Engineer: The target is a DUF4440 domain-containing protein from Verrucomicrobiota.

Target sequence: MSEPPAIPPLPELQQATFDAAELENLLRDIAACARLTEVIPKYAATGHVTEAPTLTLEDGRRLLLEGAARAVQFRYRYEDADWWDTVMALPGGQFRLVRIRHDFDCPP

Starting minibinder: QSFKVVISKEFKKKVKKLSEEKKKIFKEMYENLSKYVNSKNKEDTKKYKKKIEALLKKMEGTKGYNFFRYEILTNYIIAELIRQ

Predicted complex (target, then binder):
């Protein structure tokens, strides 16, 4: 069986589906226990590539809950690692988390 | 409905430090990513996906390659999830 070239496999990803209360818990834990480095809206409603605006954690929360962004990525340092939590809004008030822990045990 | 590909400030900062050859590869990669997320045709999405993968391969060995790979890939994964 032959497959076309593909994007190399990611390191192990963590994925989960959350309700709004679980999302609030996640954001509270980031605020309390981590050093936030960037908050990035993903796939906003306009069609051009753009640089991310400067957003706070609360801005990211609002964008997700109000449906203004399709997804928001929260980047933070925690336990000597870089974490990228991408949260996507789903129908029915649910959210999908895709989490990447960046390069904590592998060379760049 | 068109979707915007938003790049992080950290990504932009790292791209500024790349050679002009690598900057052009990134630019082309993001152009194809924008087309990929906005395409409704399965044939076109396959084409753009293959192009993105080829461009990522050209970035192998670049300082910060995993950062660039993850940055591109998170947009790719989000687009796939939204489409499905």
């Amino acid at each position: 069986m032959s497959e076309p070239p593909a994007i190399p496999p990611l390191p192990e990803l963590q994925q989960a589906t959350f309700d709004a209360a679980e999302l609030e818990n996640l954001l509270r834990d980031i605020a309390a226990c981590a050093r936030l480095t960037e908050v990035i809206p993903k796939y906003a409603a306009t069609g051009h590539v753009t640089e991310a605006p400067t957003l706070t954690l609360e801005d990211g929360r609002r964008l997700l809950l109000e449906g203004a962004a399709r997804a928001v990525q929260f980047r933070y340092r925690y336990e000597d690692a870089d974490w990228w939590d991408t949260v996507m809004a789903l129908p029915g008030g649910q959210f999908r988390l895709v989490r990447i822990r960046h390069d904590f045990d592998c060379p760049p | 409905q068109s979707f915007k590909v938003v790049i992080s400030k950290e990504f932009k900062k790292k791209v500024k430090k790349l050679s002009e050859e690598k900057k052009k590869i990134f630019k082309e990669m993001y152009e194809n990513l924008s087309k990929y997320v906005n395409s409704k045709n399965k044939e076109d999405t396959k084409k753009y996906k293959k192009k993105i993968e080829a461009l990522l391969k050209k970035m192998e060995g670049t300082k910060g390659y995993n950062f660039f790979r993850y940055e591109i890939l998170t947009n790719y994964i989000i687009a796939e999830l939204i489409r499905q």

Analyst: All structures and outcomes here are model predictions, untested by experiment.

Engineer: What do the binder mutations Y70->M and T74->R do?

Analyst: The pair is predicted to bind far worse than the start. In helix 4, Y70 rests against target P11, W84 and H102, while T74 only grazes its target neighbors. Arginine may be too large there, but the variant has no reliable pose, and neither mutation can be blamed alone.

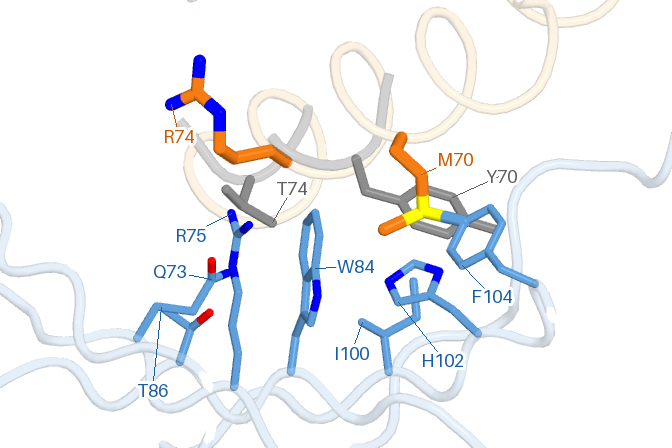
Y70->M and T74->R near target Q73, W84 and H102, with old side chains gray, new ones orange and target residues blue. Here and below, any dashes link polar atoms that lie close in one sampled model; the text follows the consensus of the predictions, so the two can differ.

Engineer: How about E53->I with Y70->Q?

Analyst: Predicted binding is about level with the start, which stays. In helix 3, isoleucine loses E53's hydrogen bond to the backbone of target I7. Glutamine keeps tyrosine's partners and adds target F104, so gains and losses may cancel.

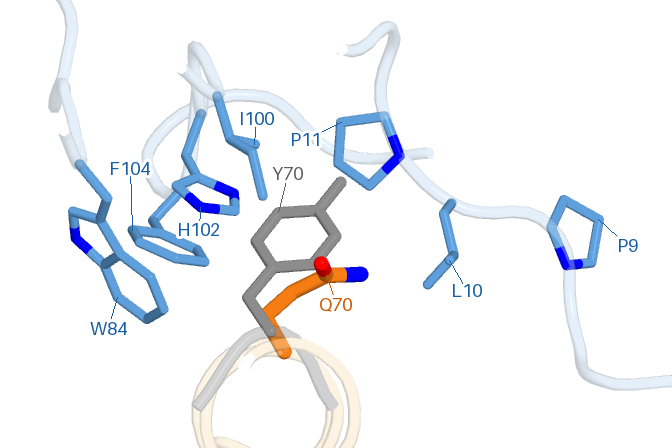
Y70->Q beside target P11, W84, H102 and F104.

Engineer: And E10->N, in helix 1?

Analyst: It is predicted to bind worse than the start. The backbone hydrogen bond from this position to target E38 disappears, and binder K9 stops packing against target E38 and T54. The side chain may therefore help position this end of the helix.

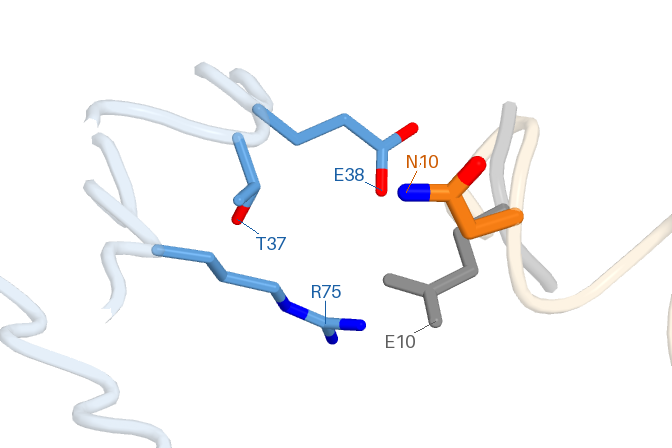
E10->N near target T37, E38 and R75.

Engineer: What happens with R69->E?

Analyst: That variant is predicted to bind far worse than the start. From helix 4, R69 lies against target P8 and hydrogen-bonds to its backbone. Glutamate cannot donate that bond and reverses the charge. Either could matter, though no dependable pose emerges to show it.

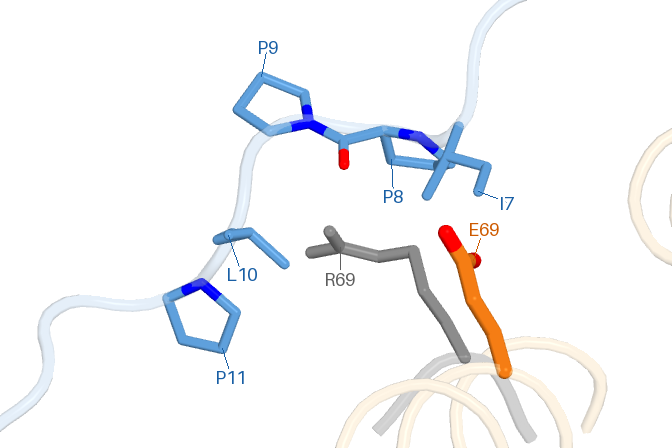
R69->E alongside target I7, P8 and P9.

Engineer: What about T74->K and L81->F?

Analyst: Together they are predicted to bind far worse than the start, with no trustworthy placement. L81, in helix 4, originally touches target M88. Both replacements add bulk and lysine adds charge, so crowding or a buried charge is plausible, but their effects are not separated.

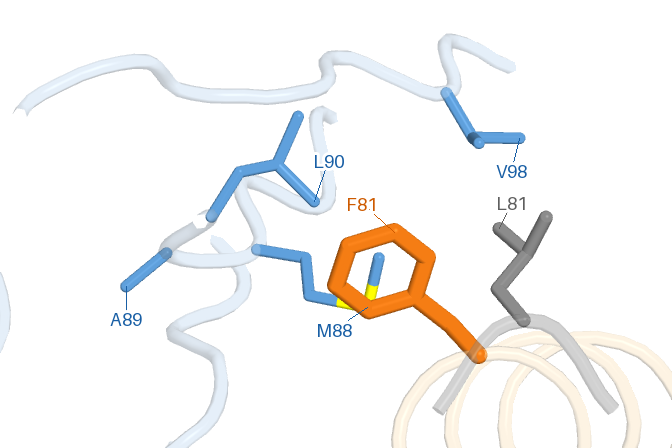
L81->F near target M88 and V98, with the variant overlaid on the earlier design's pose.

Engineer: How does the round with V5->I and T74->S go?

Analyst: Predicted binding is essentially unchanged, so the start remains the running best. In the binder's opening loop, position 5 exchanges a backbone hydrogen bond with target T50 for packing against target Y43. Serine touches target W84, suggesting that a small polar residue fits at 74.

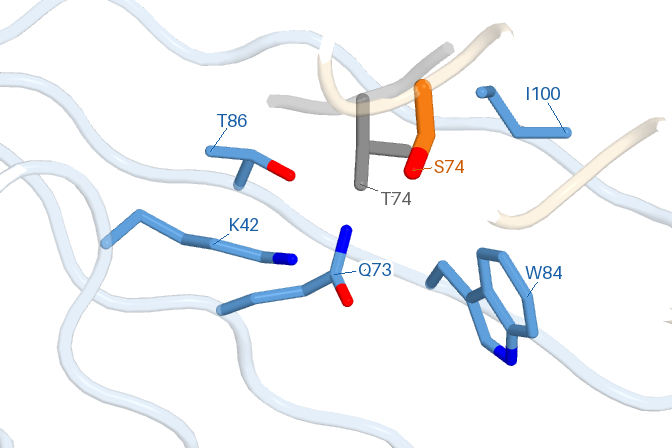
T74->S among target K42, Q73, W84 and T86.

Engineer: And V5->M alone?

Analyst: It is predicted to bind about as well as the start and is not kept. Methionine makes the same exchange of target T50 for Y43, so this position seems to tolerate different hydrophobic shapes.

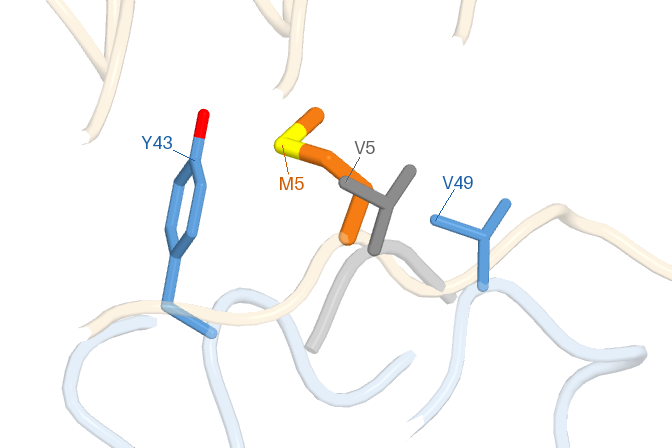
V5->M beside target Y43 and V49.

Engineer: What does V6->G do in that loop?

Analyst: This design is predicted to bind far better and becomes the running best. Valine's packing against target P41, T50 and A52 gives way to backbone hydrogen bonds with target K42. The binder shifts, its S2 bonding to target T46 while its I7 loses backbone bonds to target T50 and A52. Glycine's flexibility probably permits this arrangement.

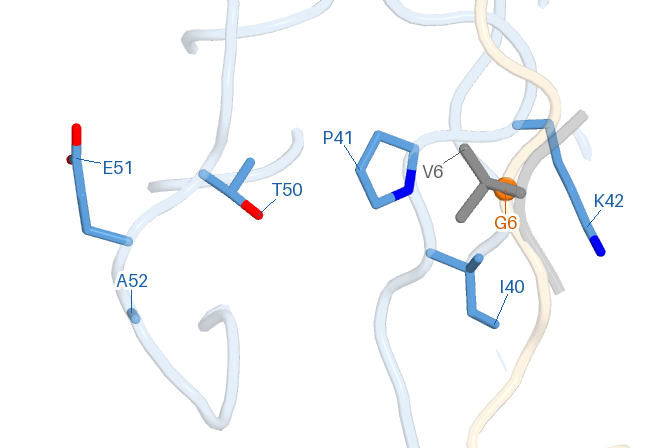
V6->G near target P41, K42, T50 and A52.

Engineer: From there, what about S2->G with Y70->R?

Analyst: They are predicted to bind worse and are dropped. Position 2 swaps its backbone bonds with target T46 for one with target R70. The new binder arginine forms a salt bridge with target E12 and hydrogen bonds with R101 and H102, but loses tyrosine's packing on target L10, W84 and I100. The pose moves, and the new polar contacts may not repay the losses.

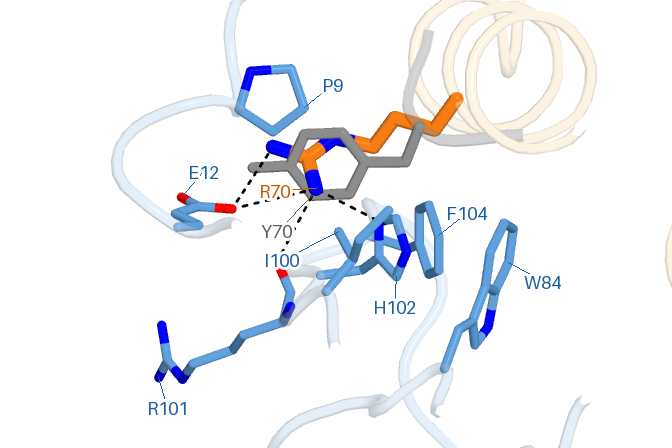
Y70->R with target E12, W84, R101 and H102.

Engineer: And S2->G with G6->V?

Analyst: This combination is predicted to bind better, making it the running best. G2 bonds through its backbone to target R70, and V6 gives up glycine's bonds to target K42 to touch target A52. As the pose shifts, binder F3 meets target K42 and binder K4 bonds to target A45. With valine restored, only S2->G differs from the start, so it accounts for the gain over that design, perhaps by freeing the loop.

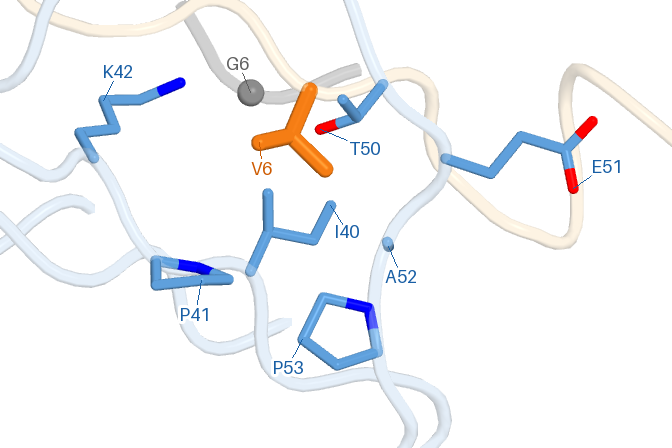
G6->V near target K42, T50 and A52.

Engineer: What comes of V6->R and Y70->F?

Analyst: The variant is predicted to bind far worse than the running best. Arginine keeps target A52, adds Y43 and P53, and hydrogen-bonds to T50. Phenylalanine retains tyrosine's partners and adds target L10 and F104. These contacts do not explain the decline.

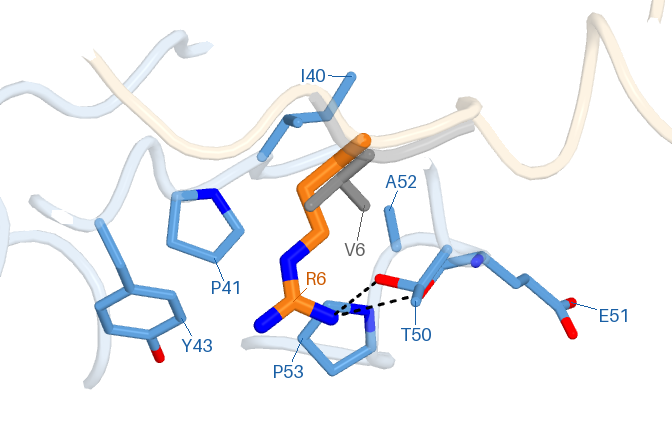
V6->R among target Y43, T50, A52 and P53.

Engineer: How about K12->H with Y70->R?

Analyst: The pair is predicted to bind better, and both mutations carry forward. In helix 1, histidine replaces lysine's salt bridge to target E51 with a hydrogen bond. Arginine leaves target P11 but lies against W84, H102 and F104, hydrogen-bonding to H102. Its flat, charged tip suits aromatic neighbors, and it keeps the W84 contact missing in its earlier round. That may help, though neither mutation is isolated.

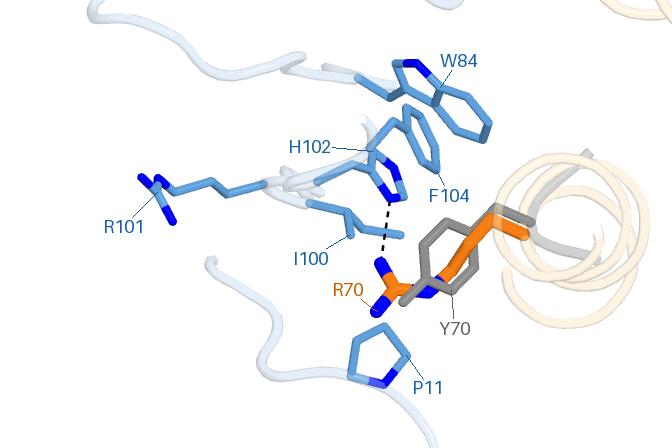
Y70->R beside target W84, H102 and F104.

Engineer: What do I77->V and L81->P do?

Analyst: They are predicted to bind far worse than the running best. Position 77 moves from target L10 to V98, while proline loses leucine's hold on target M88 and V98. Proline may also distort helix 4, though valine could contribute to the drop.

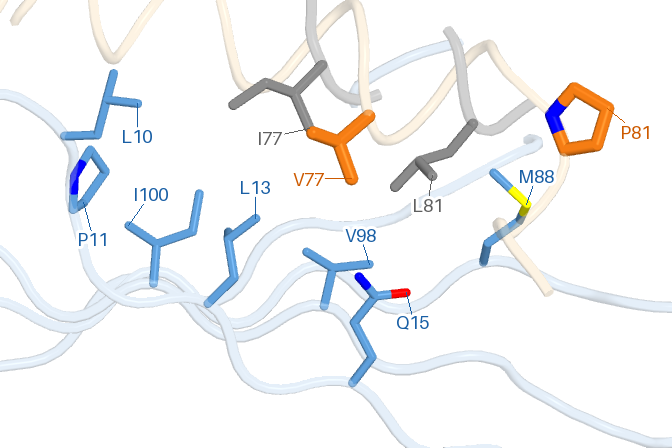
L81->P and I77->V near target L10, M88 and V98.

Engineer: And E10->D with E53->P?

Analyst: Against the running best, this design is predicted to bind far worse. Aspartate loses the backbone bond to target E38, as asparagine does. Proline extends contact from target A6 to P5 and I7 but may strain helix 3. Either could be responsible.

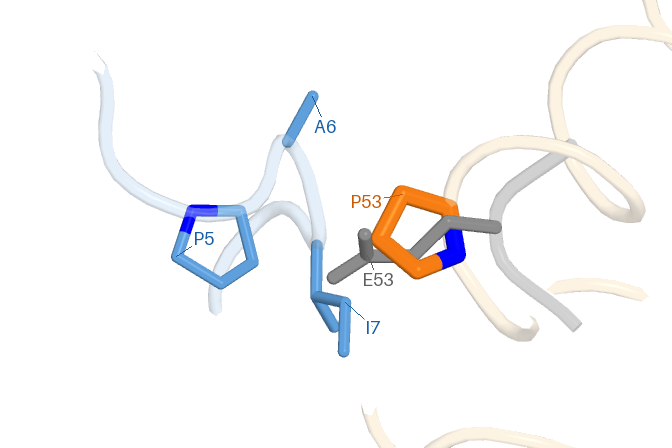
E53->P alongside target P5, A6 and I7.

Engineer: What about T45->R?

Analyst: Predicted binding hardly changes, and the running best stands. Neither residue at this helix 3 position makes lasting contact with the target, which probably explains why.

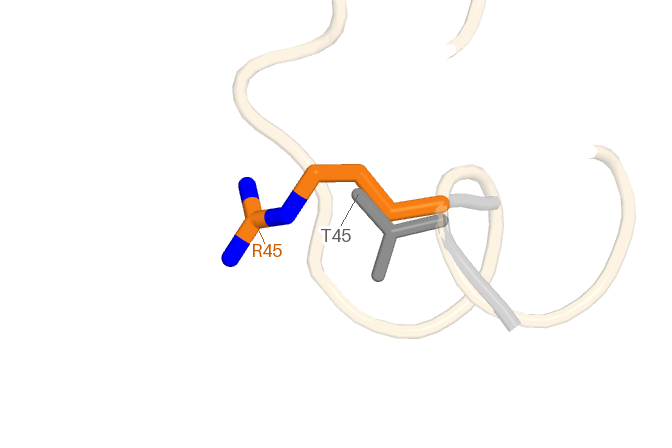
T45->R, with no target residue close enough to draw.

Engineer: How do K9->V and T74->I fare?

Analyst: They are predicted to bind far worse, without a reliable pose. In the running best, K9 in helix 1 hydrogen-bonds with target E38, A52 and T54, and T74 with target Q73. Neither replacement side chain can hydrogen-bond, a plausible cost at either site.

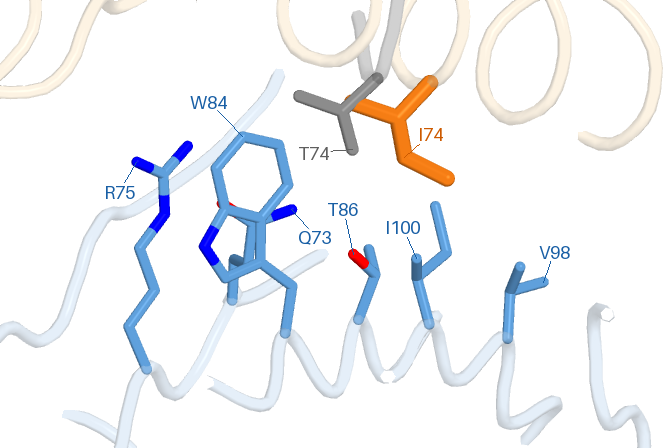
T74->I among target Q73, W84, T86 and I100.

Engineer: Which design is best overall?

Analyst: The one carrying S2->G, K12->H and Y70->R, which is predicted to bind far better than the start, with a confidently modelled interface.

Its sequence: QGFKVVISKEFHKKVKKLSEEKKKIFKEMYENLSKYVNSKNKEDTKKYKKKIEALLKKMEGTKGYNFFRREILTNYIIAELIRQ

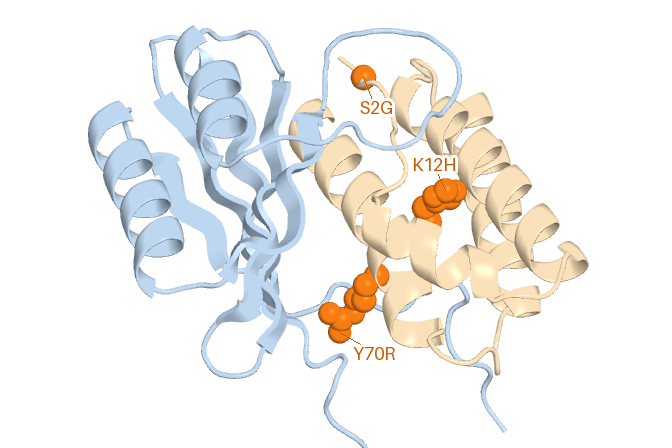
The whole final complex, with the target pale blue, the binder pale orange and side chains differing from the start as orange spheres.

Engineer: What does this target want from a binder?

Analyst: The predictions favor an opening loop that offers its backbone to target Y43, T50, A52 and R70. Glycine at binder position 2 or 6 helps, with G2 and V6 the best pairing seen. In helix 1, they favor K9 and E10 against target E38, and a hydrogen-bonding residue at 12 facing target E51.

Helix 4 carries much of the rest. Binder F67 and R70 cover target W84 and F104, although that arginine is favored only alongside V6 and H12 here. Binder R69 meets target P8, binder E71 pairs with target R75, and position 74 appears to suit a small polar side chain. Hydrophobic I77, I78 and L81 on the binder cover target L10, M88 and V98.

The predictions argue against shortening binder E10 or reversing the charge at 69. Less certainly, since these mutations come in pairs, they disfavor larger residues at 74, arginine at 6, valine at 9, phenylalanine at 81 and proline within the contacting helices.